# Shaping a helical minibinder against a DUF4365 protein

Our target is a DUF4365 domain-containing protein. The site we are looking at is built from helices and neighboring loops, and it mixes hydrophobic side chains with several arginines.

Here is the target: MSGDLRPARRPWFARPMARAELLTGIRSTGLDVREVDRPADFASGFTVHVYPHVRILPSHSLRIVFAPGDPAVPRVHARGPDCPAHRNPDGSLCLWYPKDAPSRRWSPCDGGRLLVAIIVRHLRWESAYLATSIWPGFEAPHGHGSPGLDEQDQIIA

And here is the starting binder, 71 residues long: MEFTEEQLEELKDLAGNISDEADEITELSKELYEAIKNGSSEREIAAISFVLYLATIIYEILIEKFKNVIE

Predicted structure:
């Protein structure tokens, strides 16, 4: 092959099968997927509304926003206090830091099932923090690189 | 079998995350038992069961990623 072989710069979610696989993964956890926005061009982004009113969760609804600027990092909005530890300034969940090791992050190939599990774990950690003032997850400030195993061994739940 | 330094670092990160998730599962299992023992509502028991189920999903995926590095 010759010439420019770089792939088109469309995000993964521009592909219909990739979106269907994401939604199937989310639904497989038992959460209800409601109001999936259908834009004229999915390459510009889309939003998945997940409404767990038929299931028991700490949060009433989730809005998962995929944008082309950073397609592997969805912005997840759930009701909660403004700017607590481990939320971004816009109120979205700070689920991982881009410099974290891959094992701490989500990628599109991990699917919607894992994404939901990570979100719910984060909300559980947030609820525990609000109740006890102790964050059960990682103690290092969010946004720092991944600590080694020894540092994780020092984190007491 | 020999592993690169990159692979060893990845395995270390995965092992730590597997251990952390196992701790979550242990905590949730205890919470579920205590909720049942104390006569908590069906809704509360179902919520703990659901969160425990999701923790097992994370655990299973981490184990699979670990296995994929060593295979």
């Amino acid at each position: 092959m010759s010439g420019d072989l770089r792939p088109a710069r469309r995000p993964w979610f521009a592909r219909p099968m990739a979106r269907a696989e994401l939604l199937t993964g989310i639904r497989s956890t038992g959460l209800d997927v409601r109001e999936v926005d259908r834009p004229a061009d999915f390459a510009s982004g889309f939003t998945v509304h997940v409404y767990p009113h038929v299931r028991i969760l700490p949060s009433h609804s989730l809005r998962i926003v995929f944008a082309p600027g950073d397609p592997a990092v969805p912005r997840v909005h759930a009701r909660g206090p403004d700017c607590p530890a481990h939320r971004n300034p816009d109120g979205s969940l700070c689920l991982w830091y881009p410099k974290d090791a891959p094992s701490r992050r989500w990628s599109p190939c991990d699917g919607g099932r894992l994404l939901v599990a990570i979100i719910v774990r984060h909300l559980r950690w947030e609820s525990a923090y609000l109740a006890t003032s102790i964050w059960p997850g990682f103690e290092a400030p969010h946004g720092h690189g991944s600590p080694g195993l020894d540092e994780q061994d020092q984190i007491i739940a | 079998m020999e592993f690169t330094e990159e692979q060893l670092e990845e395995l270390k990160d995965l092992a730590g995350n597997i251990s952390d998730e196992a701790d979550e599962i242990t905590e949730l299992s205890k919470e579920l038992y205590e909720a049942i023992k104390n006569g908590s509502s069906e809704r509360e028991i179902a919520a703990i069961s659901f969160v425990l189920y999701l923790a097992t999903i994370i655990y299973e995926i981490l184990i699979e990623k670990f296995k994929n590095v060593i295979e």

Every structure and every effect on binding that follows is computed, not measured. The binder meets the site with two helices, the first offering mostly polar side chains and the second mostly hydrophobic ones. Substitutions are always in the binder. We compare each variant with its parent, the best design so far, and carry it forward only if it does better.

## Tyrosine in place of Asn17

Once tyrosine takes the place of Asn17, the predicted interaction with the target is undermined. The asparagine hydrogen-bonds to target Ser103, whereas the tyrosine bonds to target Arg104 and lies against Phe138. The new contacts apparently do not repay the cost of fitting a large ring here.

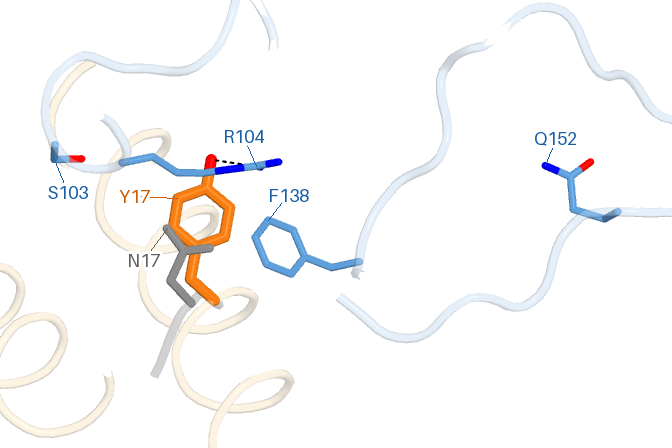
Tyrosine (orange) in place of Asn17 (gray), with target Ser103, Arg104, Phe138 and Gln152 in blue. The close-ups each come from a single predicted structure, whose polar contacts are dashed; the description keeps to bonds found in a majority of the models.

## Tyrosine in place of Leu62

With tyrosine in place of Leu62, modeled binding is essentially unaffected. The leucine only grazes target Ser103, and the tyrosine merely brushes that residue and Arg121, so the position looks peripheral.

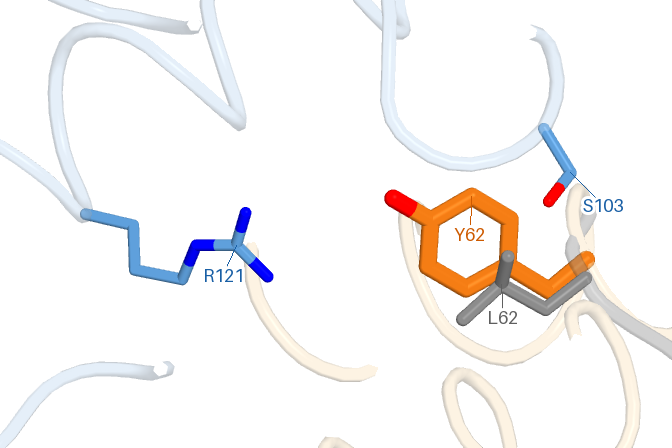
Tyrosine in place of Leu62, with target Ser103 and Arg121.

## Aspartate in place of Glu24, leucine in place of Phe50

Aspartate at 24 with leucine at 50 seems to hurt predicted binding badly. The shorter acid keeps the salt bridge to target Arg124 but no longer reaches Trp125, and position 50 trades target Leu31 for Val54. Binder Glu31 also loses its bridge to Arg124, while binder Arg43 comes close to the like-charged target Arg55. We cannot divide the blame between the substitutions.

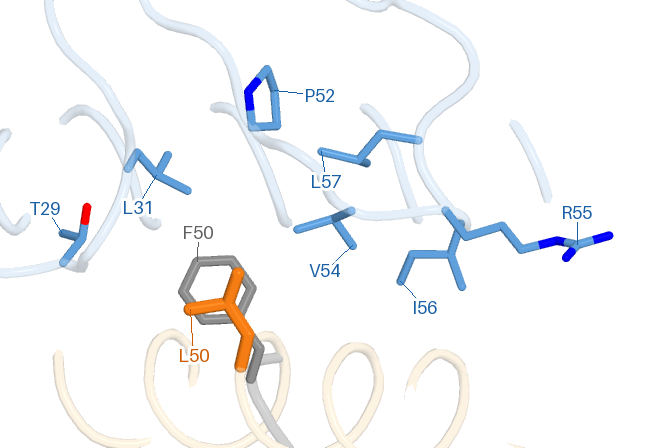
Leucine in place of Phe50, with target residues including Thr29, Leu31 and Val54.

## Glutamate in place of Arg43

Against the target, the form with glutamate in place of Arg43 is predicted to perform better than the parent. The arginine has no lasting contact, while the glutamate rests against target Arg55. No salt bridge appears, so the benefit may come from removing a positive charge near another one. This variant becomes the parent.

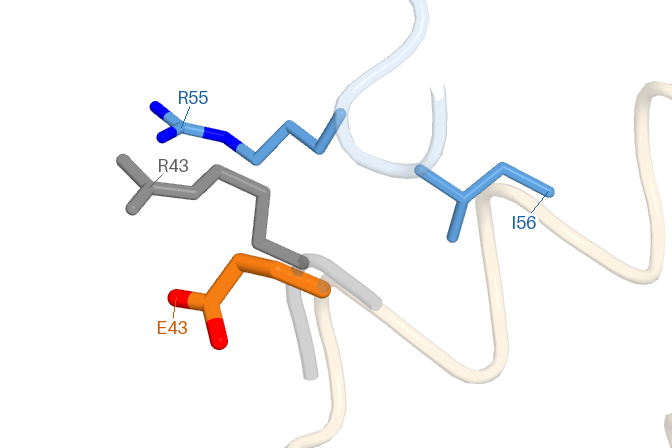
Glutamate in place of Arg43, with target Arg55 and Ile56.

## Lysine in place of Glu21, valine in place of Phe50

What we model here is lysine at 21 with valine at 50, and it appears to impair binding severely. In the parent, Glu21 pairs with target Arg121, and Phe50 covers target Leu31 and Val54. The variant cannot be placed reliably on the target, so we have no new contacts to read. Charge repulsion at 21 is a reasonable suspect, though it is not tested alone.

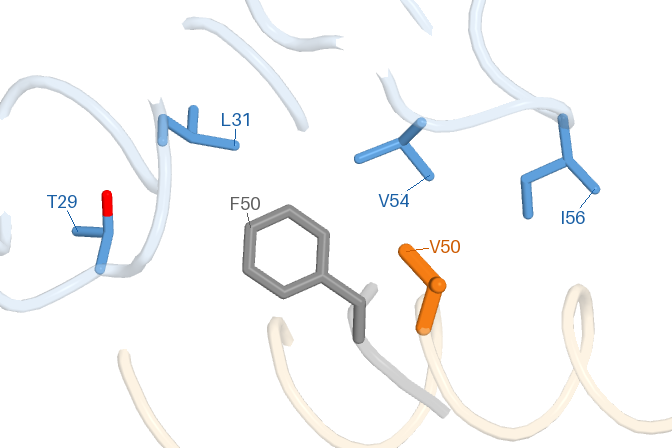
Valine in place of Phe50, with target Thr29, Leu31, Val54 and Ile56.

## Tyrosine in place of Glu21

Once tyrosine replaces Glu21, the computed interaction weakens. The tyrosine lies along target Arg121 and hydrogen-bonds to it, but the salt bridge is gone, as is the hydrogen bond from binder Glu24 to target Trp125. This arginine seems to prefer a charged partner.

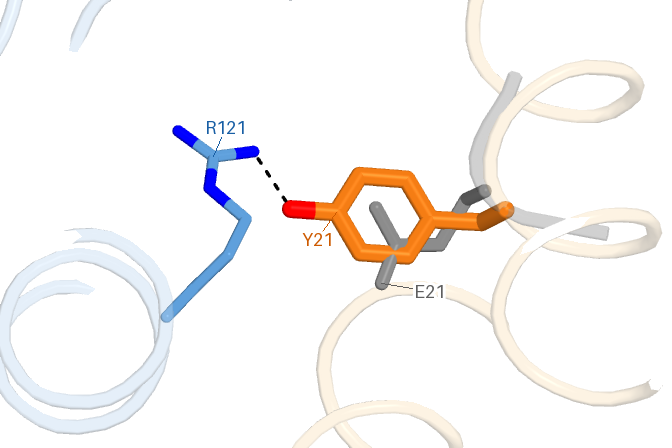
Tyrosine in place of Glu21, with target Arg121.

## Leucine in place of Glu43, aspartate in place of Tyr53

With leucine at 43 and aspartate at 53, predicted binding suffers greatly. The leucine hardly reaches target Arg55, and the aspartate gives up the tyrosine's faint contact with target Ser28 and Thr29. Binder Glu60 also loses its salt bridge to target Arg113. Aspartate is a poor helix former, which could add to the cost, but either substitution may be responsible.

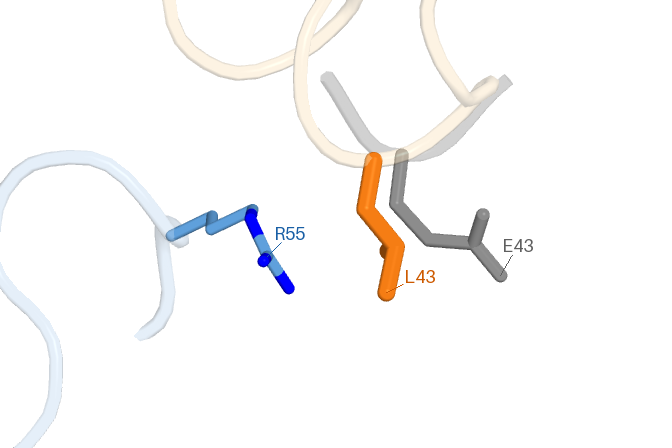
Leucine in place of Glu43, with target Arg55.

## Lysine in place of Glu24, valine in place of Ile57

Lysine at 24 with valine at 57 seems to hurt modeled binding. The lysine abandons target Arg124 and Trp125 and only skims Pro136, while the valine keeps the isoleucine's partners, target Arg113 and Ala117. The contacts point toward the charge reversal without proving it.

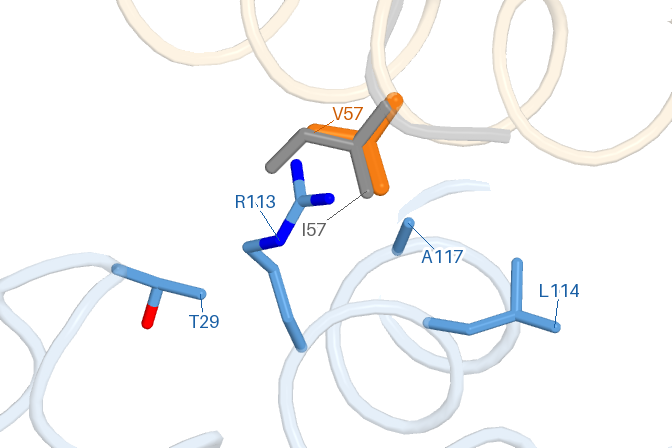
Valine in place of Ile57, with target Thr29, Arg113, Leu114 and Ala117.

## Glutamate in place of Asp20

The form with glutamate in place of Asp20 is expected to perform on a par with the parent. The aspartate scarcely meets target Arg104, while the longer glutamate forms a salt bridge with it and leans on target Phe138. Notice that the richer contacts bring no clear gain, so we keep Asp20.

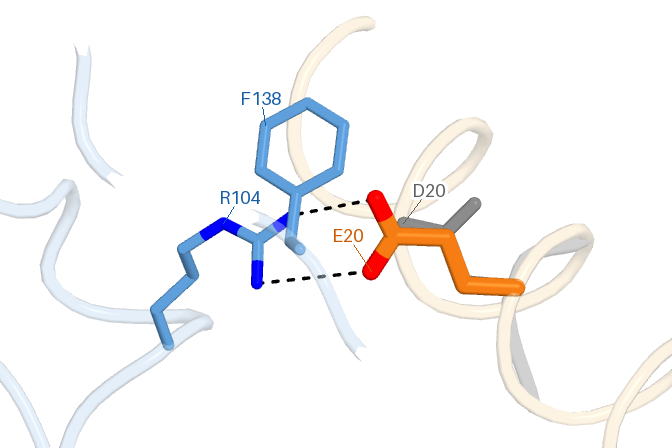
Glutamate in place of Asp20, with target Arg104 and Phe138.

## Valine in place of Ile58

Here we model valine in place of Ile58, and it appears to impair binding. The isoleucine nestles among target Leu114, Ala117, Ile118 and Arg121, and of these the valine reaches only Leu114. Losing a single carbon probably leaves a gap in the middle of the interface.

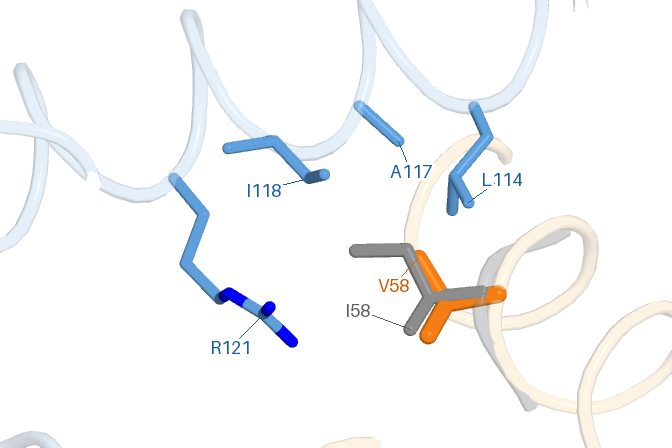
Valine in place of Ile58, with target Leu114, Ala117, Ile118 and Arg121.

## Alanine in place of both Leu14 and Glu44

Once alanines replace Leu14 and Glu44, the predicted interaction is sharply undermined. Leu14 sits against target Ser103, Glu44 just grazes target Ile56, and neither alanine holds a contact. Such modest losses hardly explain so large a drop. The leucine might also support the binder's own fold.

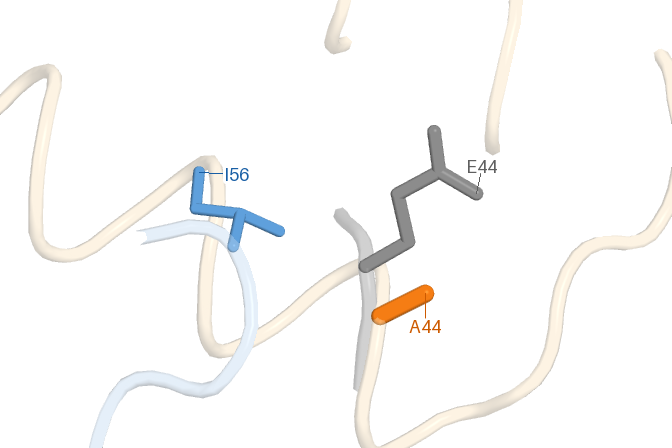
Alanine in place of Glu44, with target Ile56.

## Phenylalanine in place of Glu43, serine in place of Tyr53

As for phenylalanine at 43 with serine at 53, computed binding suffers. The new ring still lies against target Arg55, but the serine loses the light touch on target Ser28 and Thr29. Again positions 43 and 53 change together, so we cannot tell which matters.

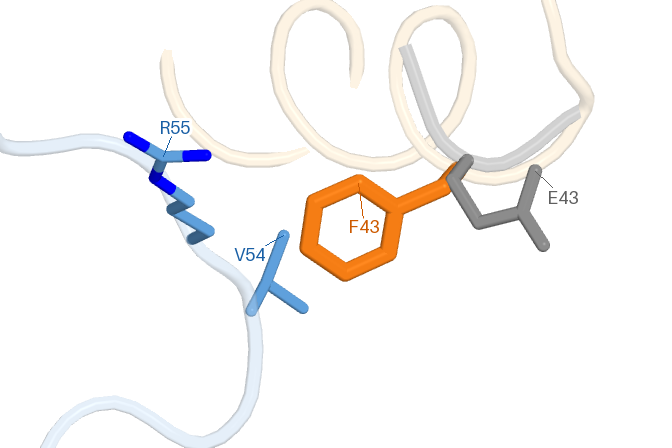
Phenylalanine in place of Glu43, with target Val54 and Arg55.

## Alanine in place of Asn17, phenylalanine in place of Val51

Alanine at 17 with phenylalanine at 51 seems to help predicted binding. Val51 only brushes target Val54, Ile56, Val120 and Arg124, whereas the phenylalanine presses against them all and reaches Leu57. Position 17 gives up hydrogen bonds to target Ser103 and Arg104 for simple contact with Arg104, and binder Glu60 loses its bridge to target Arg113. Filling a hydrophobic hollow is a tempting explanation, but the alanine may contribute too. Both substitutions join Glu43 in the new parent.

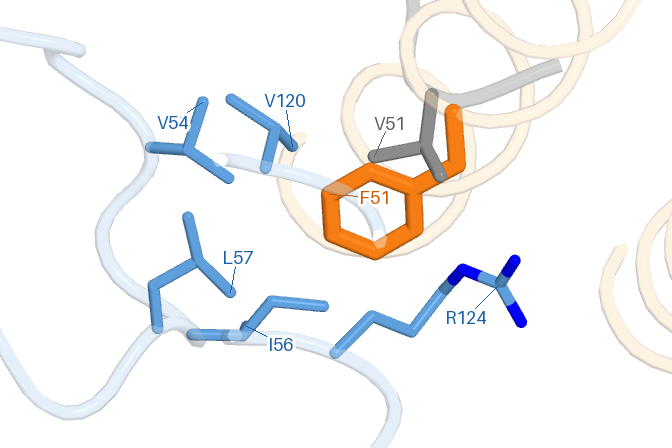
Phenylalanine in place of Val51, with target Val54, Ile56, Leu57, Val120 and Arg124.

## Glutamine in place of Ala47

The form with glutamine in place of Ala47 is predicted to do about as well as the parent. The alanine sits snugly on target Ile56, while the glutamine only skims it and Val54. This loop contact seems to tolerate some loosening.

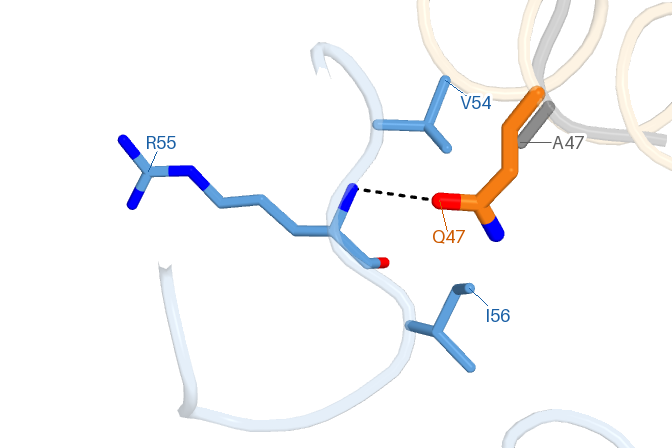
Glutamine in place of Ala47, with target Val54, Arg55 and Ile56.

## Leucine in place of Asp13, valine in place of Ile58

Now we model leucine at 13 with valine at 58, and the pair appears to impair binding. The leucine stays against target Ala101, but the backbone hydrogen bond to target Ser103 disappears. The valine again retains only target Leu114, and binder Glu24 lets go of target Trp125. Since this valine hurts on its own in the earlier parent, it may be enough to explain the result.

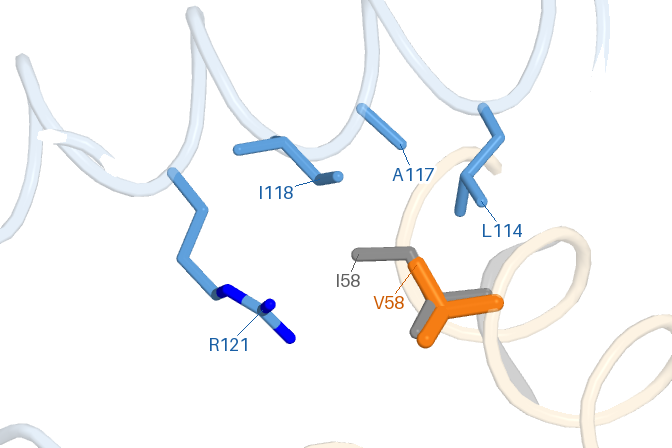
Valine in place of Ile58, with target Leu114, Ala117, Ile118 and Arg121.

## Valine in place of Phe50

Once valine alone replaces Phe50, the modeled interaction is largely preserved. The smaller side chain loses target Leu31 and keeps Val54. That strengthens our suspicion of Lys21 in the earlier pairing, although this parent has Phe51, which might cushion the loss.

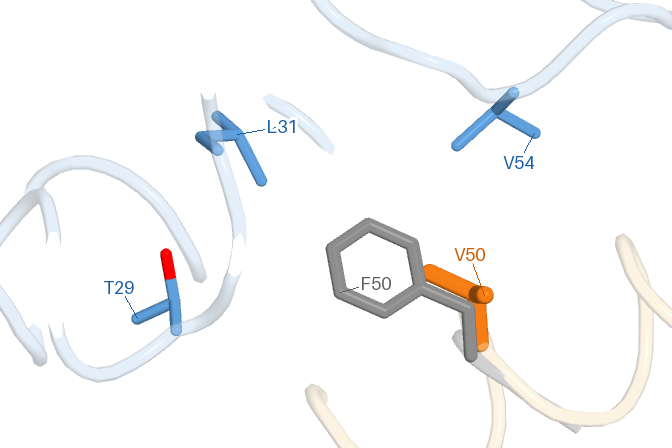
Valine in place of Phe50, with target Thr29, Leu31 and Val54.

## Isoleucine in place of Leu28, serine in place of Glu43

With isoleucine at 28 and serine at 43, predicted binding is about the same. The isoleucine rests on target Arg124 as the leucine does, and the serine stays against target Arg55, adding a hydrogen bond. So a negative charge at 43 seems optional.

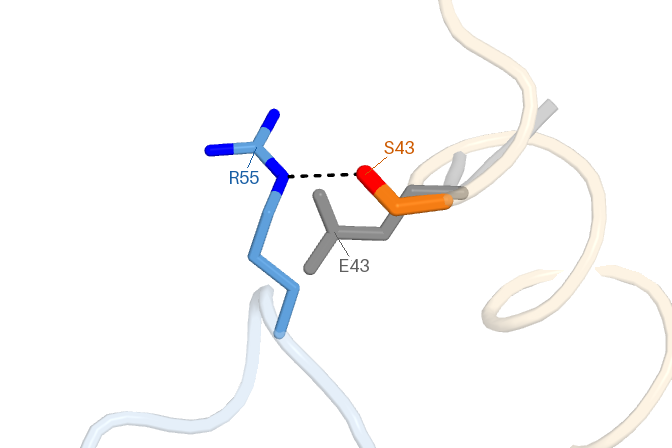
Serine in place of Glu43, with target Arg55.

## Histidine in place of Phe51

Histidine in place of Phe51 seems not to matter for computed binding. It keeps contact with target Arg124 but loses Val54, Ile56, Leu57 and Val120. The contacts do not explain this tolerance, and they caution us against crediting the earlier gain to hydrophobic filling. A ring against Arg124 may suffice, or Ala17 may matter more than it appears to.

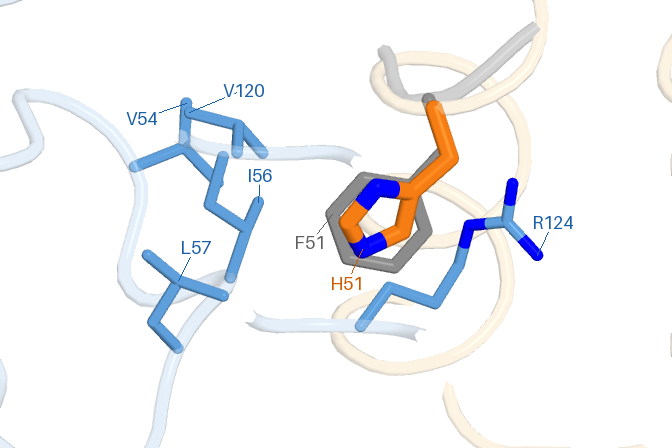
Histidine in place of Phe51, with target Val54, Ile56, Leu57, Val120 and Arg124.

## Tyrosine in place of Glu24, glutamate in place of Leu28

The form with tyrosine at 24 and glutamate at 28 is expected to roughly match the parent. Position 24 gives up its salt bridge to target Arg124 and its hydrogen bond to Trp125, and instead lays a ring against target Arg121, Trp125 and Phe138. Position 28 goes from leaning on Arg124 to forming a salt bridge with it. The acid has in effect moved one helical turn, which may compensate.

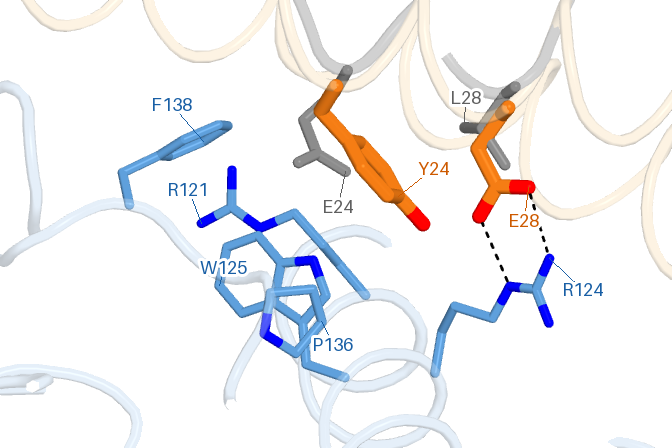
Tyrosine in place of Glu24 and glutamate in place of Leu28, with target Arg121, Arg124, Trp125, Pro136 and Phe138.

## The design with Ala17, Glu43 and Phe51

The best design overall carries alanine in place of Asn17, glutamate in place of Arg43 and phenylalanine in place of Val51. It is predicted to bind far better than the starting binder, and its interface is modeled with confidence.

Here is its sequence: MEFTEEQLEELKDLAGAISDEADEITELSKELYEAIKNGSSEEEIAAISFFLYLATIIYEILIEKFKNVIE

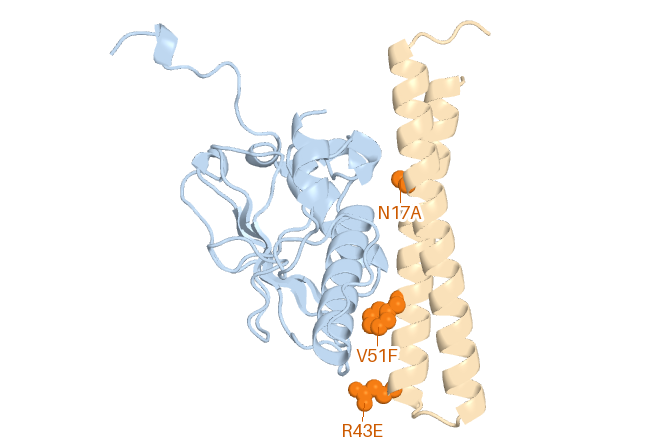
The whole final complex, with the target in pale blue, the binder in pale orange and the side chains that differ from the start as orange spheres.

So what does this target want from a binder? At the center, the predictions favor a hydrophobic side chain with the reach of isoleucine at 58, set against target Leu114, Ala117 and Ile118. Binder Leu54, Ile57 and Ile61 flank it, and Lys65 pairs with target Asp110, though none of these is tested alone. The predictions also favor acids facing the target's helical arginines: glutamate at 21 for Arg121, and glutamate at 24 for Arg124, or at 28 when tyrosine occupies 24.

Toward the edges, they favor glutamate or a small polar residue at 43, and alanine at 17 together with a ring at 51. Positions 20, 47, 50 and 62 tolerate the single substitutions tried. The things to avoid are arginine at 43, tyrosine at 17 or 21, valine at 58 and, on the weaker evidence of paired substitutions, lysine at 21 or 24 and aspartate at 24. Leu14, Glu44 and Tyr53 are prudent to keep, since every variant that replaces them is predicted to bind less well.